# Mutating a minibinder against a protein-tyrosine-phosphatase

The target is a protein-tyrosine-phosphatase from Gammaproteobacteria.

Target sequence: MSVKKILFICMGNICRSPSAEAVFTQLLKSKGEDQFYYVDSAGTLSYHAGSKPDRRSMLAAAKRGLNMSHLRARQVVSEDYEKFDWLVVMDEDNRDNLIKMFPAQQQDKVVSMMRFAKDSSYDEVPDPYYGKGDGFELVLDLLEQACNGLYEFLTENKVTPL

Starting minibinder: EKADFKGMSEEEVEEVILKFLKELLSEKMIKKFKGAKNDDGVMNVAAKEFAKRYGIEGDEPLDIYLFVMTYKVLKKNGLFEEFLKEIKKLQ

Here is the predicted structure of the unmutated complex.
Amino acid sequence: MSVKKILFICMGNICRSPSAEAVFTQLLKSKGEDQFYYVDSAGTLSYHAGSKPDRRSMLAAAKRGLNMSHLRARQVVSEDYEKFDWLVVMDEDNRDNLIKMFPAQQQDKVVSMMRFAKDSSYDEVPDPYYGKGDGFELVLDLLEQACNGLYEFLTENKVTPL
Amino acid sequence: EKADFKGMSEEEVEEVILKFLKELLSEKMIKKFKGAKNDDGVMNVAAKEFAKRYGIEGDEPLDIYLFVMTYKVLKKNGLFEEFLKEIKKLQ
């Protein structure tokens, strides 16, 4: 029995990627399947390393029953490519930075989060700090949709997304 | 320093940040970047210097809005590459 290992990545690892980690973990728990996955998150930049998620992200998540208070930001390291089956990025800037940071690594493990949100008008998970009041809620809405699709992909042995 | 970003448009904030980053490229200020080896290093120093200039007390991290705006200005103006080039000259 192999454990599927998923790393969610954004820029700072304080808003989008810890929210994705929390949403996906809760989805897995709701299905009684969390023991078959190893789920983590990280950022392309180190500035926030060691910090809790952004308070506004934590508040929005808490309203949905998601507890992120134990999560701590960290930067992506080269070893993450070996450890994780999939590196799931929130936007194309995250992908470009991974390629620049780790040019010798297998970039085909890097997939876009919104590829799993089939009918969304969003191609990326936007950075919530620009949200005019609702940016943190929008992020969670998009992540819930995309995490459902990710789960289907991982459980149905579908072709690896590009 | 008492810059107040309240009521400023995104474009106005970007202009302030760009001006500040160009000051950091100066011969006097570029030394603060001496240990930076990559974009992350440039970003760390730039964010810390921006926080100091604009009244963020103690060693508190730069507000997430200003952090992301600083990153955007660095990227869209080719400044990551320019900082790294100038830093190499300090060798």

All structures and binding changes here come from computed predictions of each variant's interface, not from measurements.

## Trial 1: Tyr65Arg

Relative to the starting design, our first incumbent, Tyr65Arg makes the predicted interaction much weaker. Tyr65, on binder helix 4, rests against the target's Tyr129 and Tyr130, and with arginine there the binder cannot be placed reliably. A flexible, charged chain is probably a poor substitute for a ring lying against other rings.

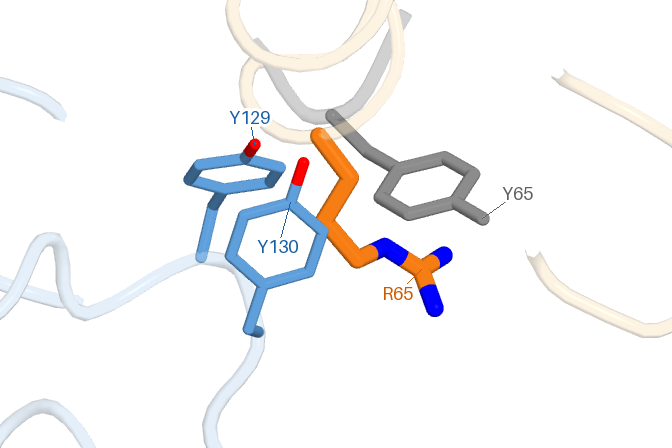
Tyr65Arg laid onto the incumbent's pose, with the old side chain gray, the new one orange, and target Tyr129 and Tyr130 blue. In every panel, a dashed line is a polar contact in that particular model; some don't hold up in repeat predictions, and the text doesn't count them.

## Trial 2: Lys72Phe

With Lys72Phe, the modelled complex seems far more loosely bound. Lys72, further along helix 4, lies against target Tyr130, whereas the mutant has no dependable binding mode. Lysine can lay its methylenes along a ring while keeping its charge in water, and a rigid phenyl group may not fit the same space.

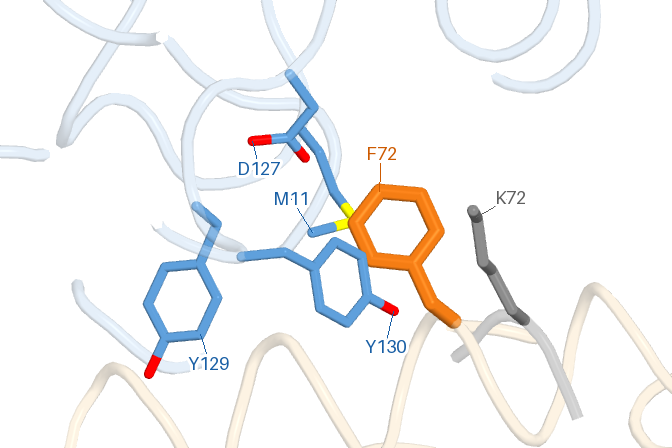
Lys72Phe beside target Met11, Asp127, Tyr129 and Tyr130.

## Trial 3: Leu62Phe and Lys72Glu

The Leu62Phe/Lys72Glu mutant looks like a big step backward in the prediction. On the incumbent's helix 4, the Leu62 backbone hydrogen-bonds to target Tyr47 and Lys72 meets target Tyr130. The mutant's placement is too uncertain to read contacts from. Added bulk at 62 or charge reversal at 72 could be responsible.

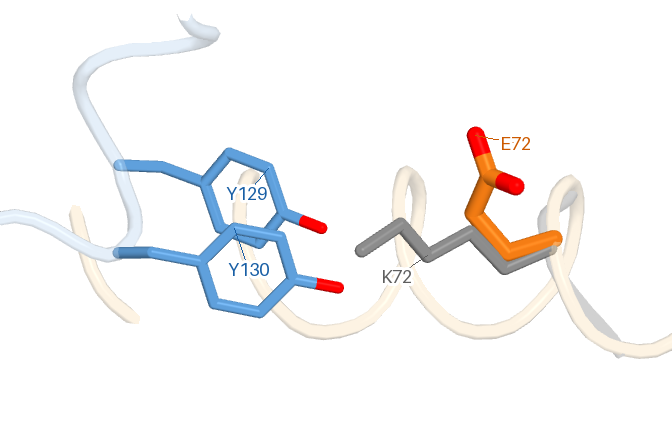
Lys72Glu laid onto the incumbent's pose, near target Tyr129 and Tyr130.

## Trial 4: Phe67Pro

Variant Phe67Pro is predicted to behave as a severely compromised binder. Phe67 nestles against the target's Leu45, Tyr47 and His48, and no convincing complex emerges with proline. The likely cost is twofold: a broad nonpolar surface disappears, and helix 4 loses a backbone amide hydrogen that helps hold its shape.

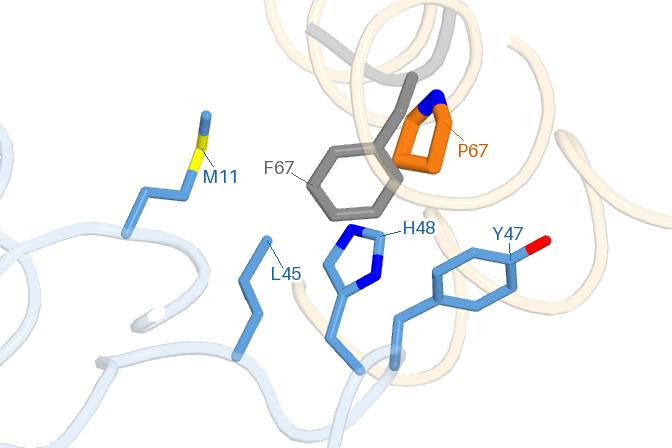
Phe67Pro superposed on the incumbent's pose, with target Met11, Leu45, Tyr47 and His48.

## Trial 5: Asp40Gln and Lys48Ser

Together, Asp40Gln and Lys48Ser sharply compromise predicted affinity. On helix 3, Asp40 sits against target Leu45 and Ser46, hydrogen-bonding to target Gln75 and to both the backbone and side chain of Ser46. Lys48 only grazes target Tyr47. The mutant finds no clear seat. I suspect the longer, neutral glutamine disrupts the aspartate's network, though the two mutations are not separated.

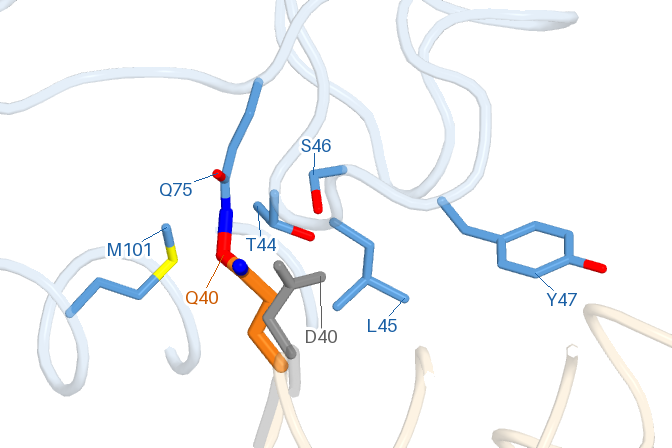
Asp40Gln among target residues including Leu45, Ser46, Tyr47 and Gln75.

## Trial 6: Ile64Val and Val68Leu

Relative to the incumbent, Ile64Val with Val68Leu makes the computed interaction much weaker. These residues sit a turn apart on helix 4, Ile64 against target Ile14 and Tyr129, and Val68 against target Asp127, Tyr129 and Tyr130. The mutant has no trustworthy pose. Although both positions stay hydrophobic, trimming one may leave a gap, and lengthening the other may cause crowding.

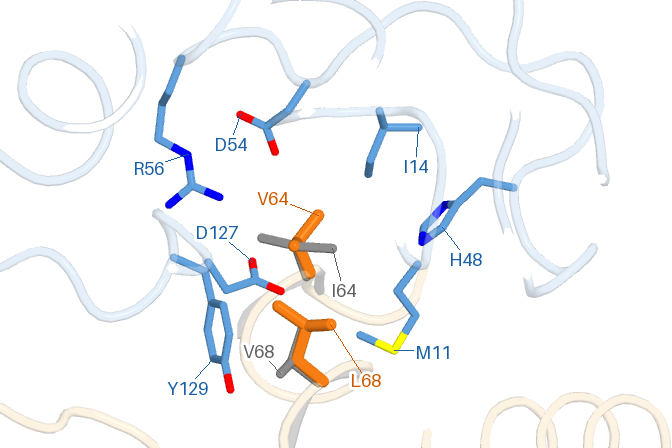
Ile64Val and Val68Leu laid onto the incumbent's pose, with target residues including Met11, Ile14, Asp127 and Tyr129.

## Trial 7: Leu62Lys and Phe67Gln

With Leu62Lys and Phe67Gln, the predicted complex seems far more loosely bound. The incumbent uses the Leu62 backbone to bond to target Tyr47, and the Phe67 ring to cover target Leu45, Tyr47 and His48. The mutant's contacts cannot be assigned. Losing the ring is the likelier problem, as with Phe67Pro, but the new lysine may contribute.

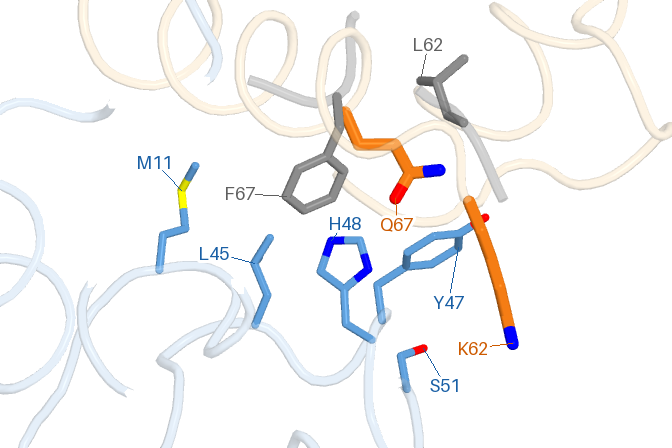
Phe67Gln and Leu62Lys with target Met11, Leu45, Tyr47, His48 and Ser51.

## Trial 8: Pro61Glu

The Pro61Glu mutant looks like an improvement in the prediction, and becomes the incumbent. At the start of helix 4, proline leans on target Tyr47; glutamate instead lies against target Arg56 and forms a salt bridge with it.

The binder's other contacts adjust. Asp63 gains a hydrogen bond to target Tyr47, while Asn44 stops packing against that residue and Leu62 loses its backbone bond to it. Tyr65 also comes away from target Tyr129. The new charge pairing plausibly outweighs these losses.

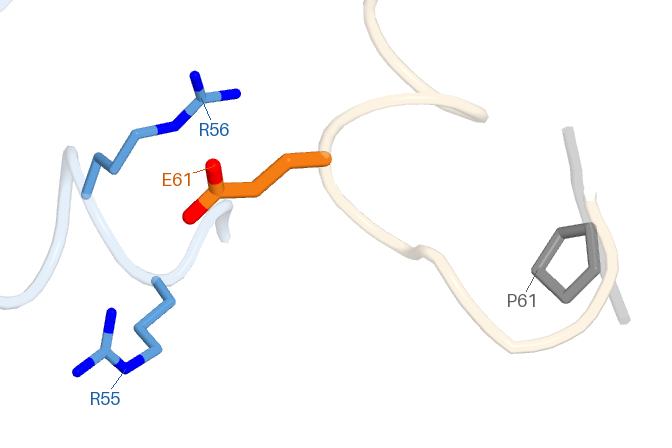
Pro61Glu near target Arg55 and Arg56, with the old binder laid onto the new pose.

## Trial 9: Asp40Leu and Glu61Arg

Variant Asp40Leu/Glu61Arg is modelled as a badly compromised binder. In the incumbent, Asp40 hydrogen-bonds to target Ser46 and Gln75, and Glu61 pairs with target Arg56; the variant has no settled orientation. Leucine's side chain cannot make those hydrogen bonds, and arginine would bring like charges together, so either mutation could suffice.

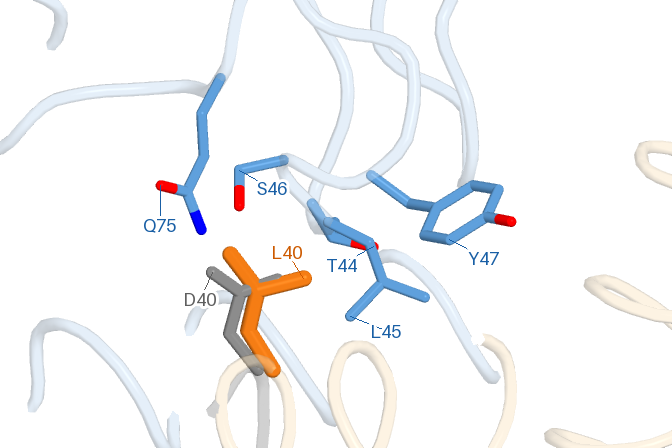
Asp40Leu laid onto the incumbent's pose, with target Thr44, Leu45, Ser46, Tyr47 and Gln75.

## Trial 10: Glu61Leu

The Glu61Leu mutation greatly compromises expected affinity. Leucine cannot form the salt bridge to target Arg56, and the binder's position becomes uncertain. Proline manages without that bridge, however, so something else is probably involved. Proline and glutamate both suit the first turn of a helix, whereas leucine may suit it less and puts a larger greasy group beside charged target residues.

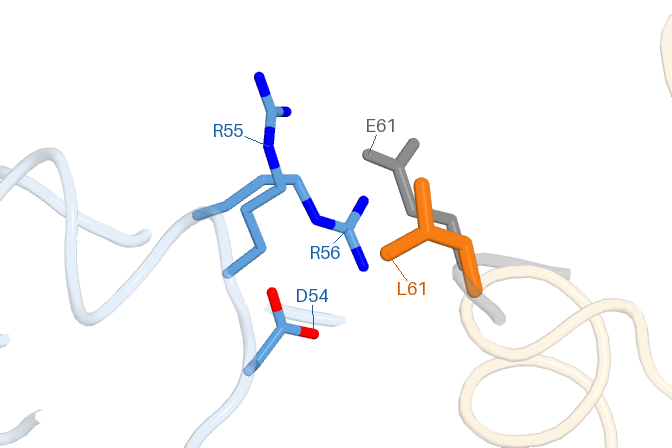
Glu61Leu superposed on the incumbent's pose, beside target Asp54, Arg55 and Arg56.

## Trial 11: Met69Phe

Relative to the incumbent, Met69Phe makes the predicted interaction neither appreciably stronger nor weaker. Either side chain reaches from helix 4 to target Tyr130, which suggests some freedom in the shape of this nonpolar contact. Binder Asn44 gains a hydrogen bond to the backbone of target Tyr47, and binder Asp63 now lies against that tyrosine, without a net benefit. Met69 stays.

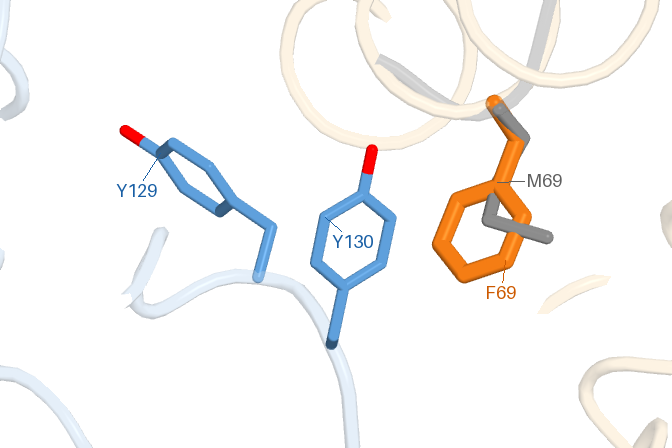
Met69Phe beside target Tyr129 and Tyr130.

## Trial 12: Val68Thr

With Val68Thr, the modelled complex seems more tightly bound, and the mutation joins Pro61Glu in the incumbent. By this stage Val68 contacts only target Tyr129, whereas threonine also reaches target Met11 and Tyr130. Binder Asp63 settles against target Tyr47 as well.

Threonine keeps valine's compact, branched shape but swaps a methyl for a hydroxyl, which may suit this partly polar patch. No hydrogen bond from that hydroxyl to the target appears, so I read the gain as a closer fit.

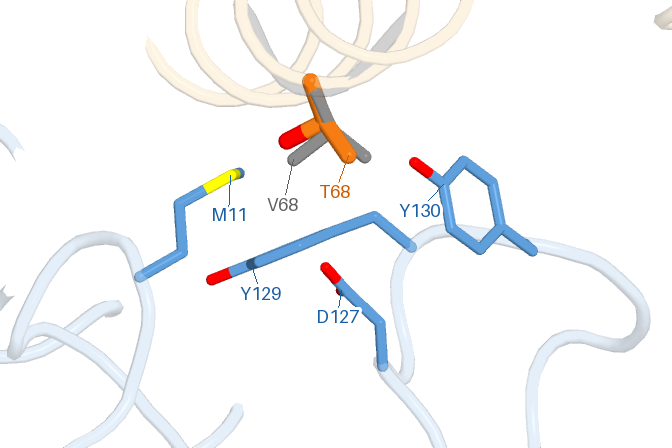
Val68Thr with target Met11, Asp127, Tyr129 and Tyr130.

## Trial 13: Tyr71Trp

Honestly, the Tyr71Trp mutant looks like a major step backward in predicted binding. Tyr71, on helix 4, fits against target Met11, Leu45 and Asp93 and hydrogen-bonds to target Asp93 and Asn97. Tryptophan instead contacts target Lys63, outside the original site, and binder Glu10 loses a hydrogen bond to the backbone of target Gly131. The binder appears to have moved, perhaps because the larger indole cannot reproduce tyrosine's fit and hydroxyl bonds.

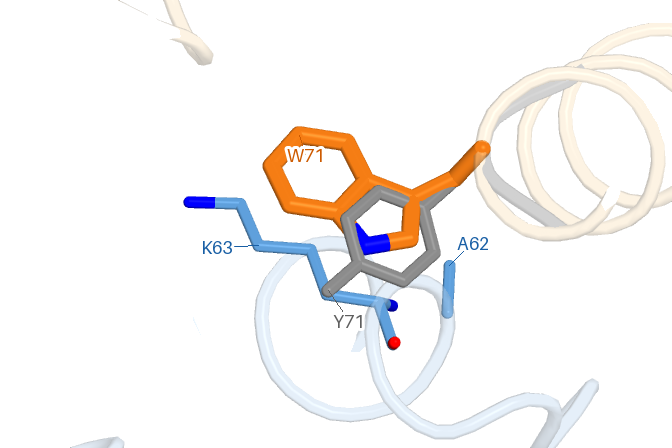
Tyr71Trp near target Ala62 and Lys63, with the old binder laid onto the new pose.

## Trial 14: Met43Val

Variant Met43Val behaves as a much poorer binder in the prediction. Met43, on helix 3, only brushes target Leu45, yet the valine variant cannot be positioned with any certainty. The contacts do not explain so large an effect. Valine's lower helix propensity, or altered packing within the binder, might be the cause.

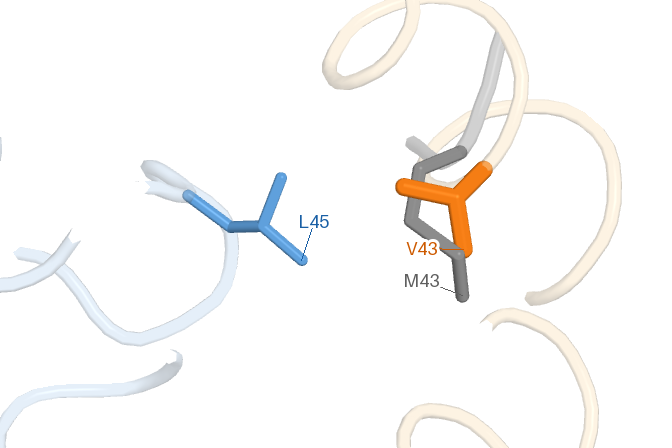
Met43Val laid onto the incumbent's pose, beside target Leu45.

## Trial 15: Thr68Trp and Tyr71His

The Thr68Trp and Tyr71His mutations severely compromise computed affinity. Trp68 keeps threonine's contacts with target Met11, Tyr129 and Tyr130, and adds packing and a hydrogen bond to target Asp127. His71 retains only target Met11, giving up Leu45, Asp93 and Asn97. Elsewhere, binder Met43 gains contact with target Leu45, but Glu10 loses its bond to target Gly131 and Asp63 its packing against target Tyr47.

The losses at 71 may outweigh the additions at 68, or the bulky tryptophan may itself disturb the fit.

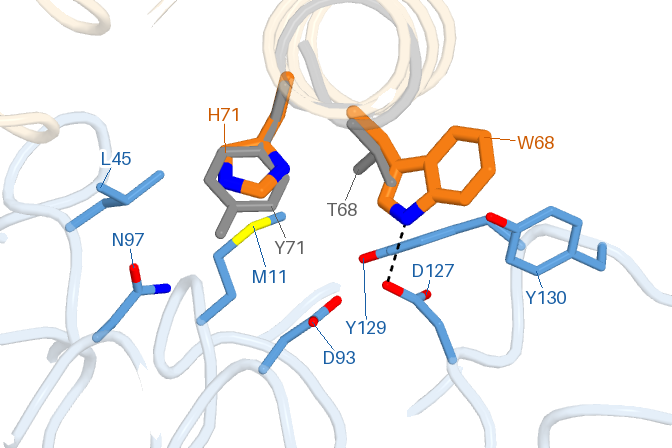
Thr68Trp and Tyr71His with target Met11, Leu45, Asp93, Asn97, Asp127, Tyr129 and Tyr130.

## Trial 16: Lys75His

Relative to the incumbent, Lys75His makes the predicted interaction far weaker. Lys75, toward the end of helix 4, forms a salt bridge with target Asp93, and the mutant yields no reliable arrangement. Histidine is shorter and mostly uncharged at neutral pH, so it probably lacks both the reach and the charge for this pairing.

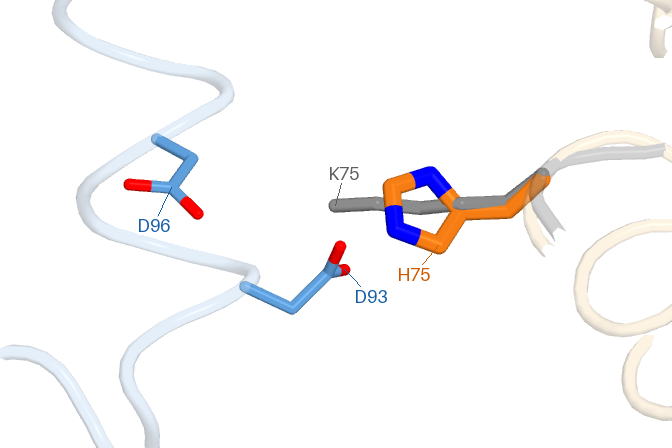
Lys75His superposed on the incumbent's pose, with target Asp93 and Asp96.

## Trial 17: Asn44Gln and Lys75Thr

With Asn44Gln and Lys75Thr, the computed complex seems much more loosely bound. In the incumbent, Asn44 on helix 3 hydrogen-bonds to target Ser46 and Lys75 pairs with target Asp93; the mutant's interface is ill-defined. Removing the positive charge at 75 fits the Lys75His result, although glutamine's extra methylene could also misplace the amide at 44.

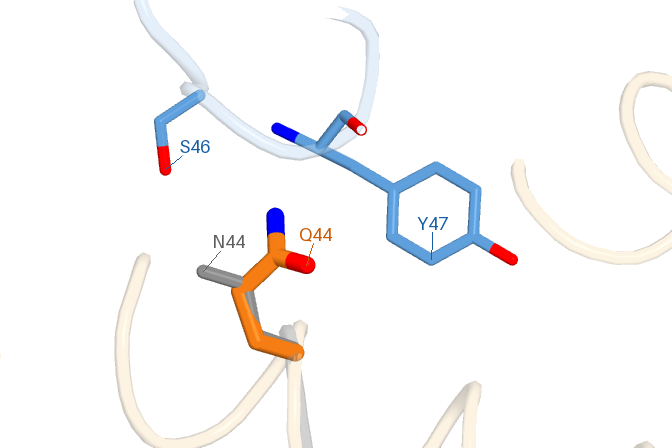
Asn44Gln laid onto the incumbent's pose, beside target Ser46 and Tyr47.

## Trial 18: Asp63His and Gln91Asp

The Asp63His/Gln91Asp mutant looks like an improvement in predicted binding, and both mutations are kept. His63, on helix 4, touches and hydrogen-bonds to target Tyr47, just as aspartate does. Residue 91, at the binder's C-terminus, has no consistent target contact in either form. The contacts therefore leave the gain unexplained. An imidazole might sit better against the tyrosine ring, but neither mutation can be credited alone.

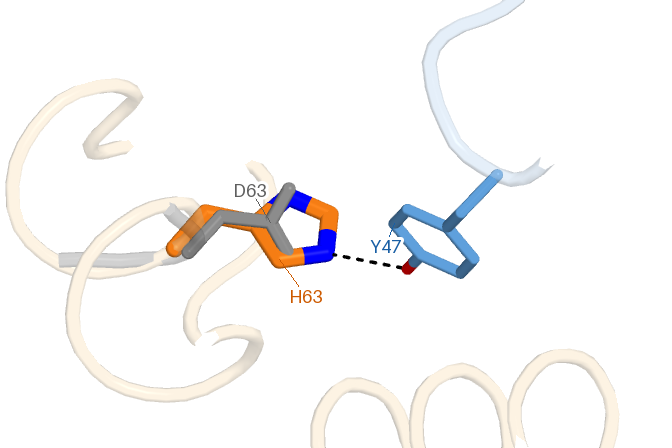
Asp63His beside target Tyr47.

## The resulting design

The best design carries Pro61Glu, Asp63His, Val68Thr and Gln91Asp. It is predicted to bind far better than the starting design, with a confidently modelled interface.

Final sequence: EKADFKGMSEEEVEEVILKFLKELLSEKMIKKFKGAKNDDGVMNVAAKEFAKRYGIEGDEELHIYLFTMTYKVLKKNGLFEEFLKEIKKLD

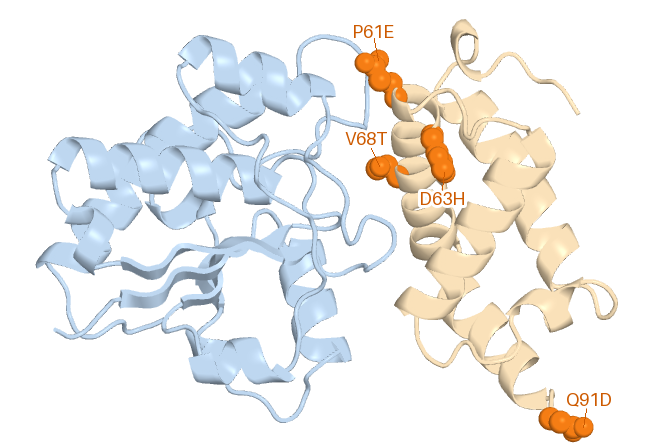
The whole final complex, with the target pale blue, the binder pale orange and the side chains that differ from the start as orange spheres.

## What this target wants from a binder

The predictions favor a closely fitted helix 4 at the centre of the interface. Binder Phe67 supplies an aromatic ring for target Leu45, Tyr47 and His48. Tyr71 combines packing with hydrogen bonds to target Asp93 and Asn97. Ile64, Thr68, Met69 and Lys72 line the target's Tyr129 and Tyr130, with compact threonine preferred over valine at 68 and either methionine or phenylalanine accepted at 69.

Around that centre, they favor matched charges and short polar side chains. Binder Glu61 pairs with target Arg55 and Arg56 in the final complex, and Lys75 with target Asp93. On helix 3, Asp40 and Asn44 hydrogen-bond to the target loop carrying Ser46 and Tyr47. Binder His63 also engages that tyrosine, though its benefit is seen only alongside Gln91Asp. Binder Asp39 and Glu81 pair with target Lys100, and Glu10 bonds to target Gly131, but no trial tests these three positions.

The predictions disfavor replacing the rings at binder positions 65, 67 and 71, removing the charges at 40, 61, 72 and 75, or enlarging 68, although the evidence at 40 and for larger residues at 68 comes only from paired mutations. They also argue against assuming that a lightly engaged residue is free to change, since Met43 scarcely meets the target and valine there is still very costly.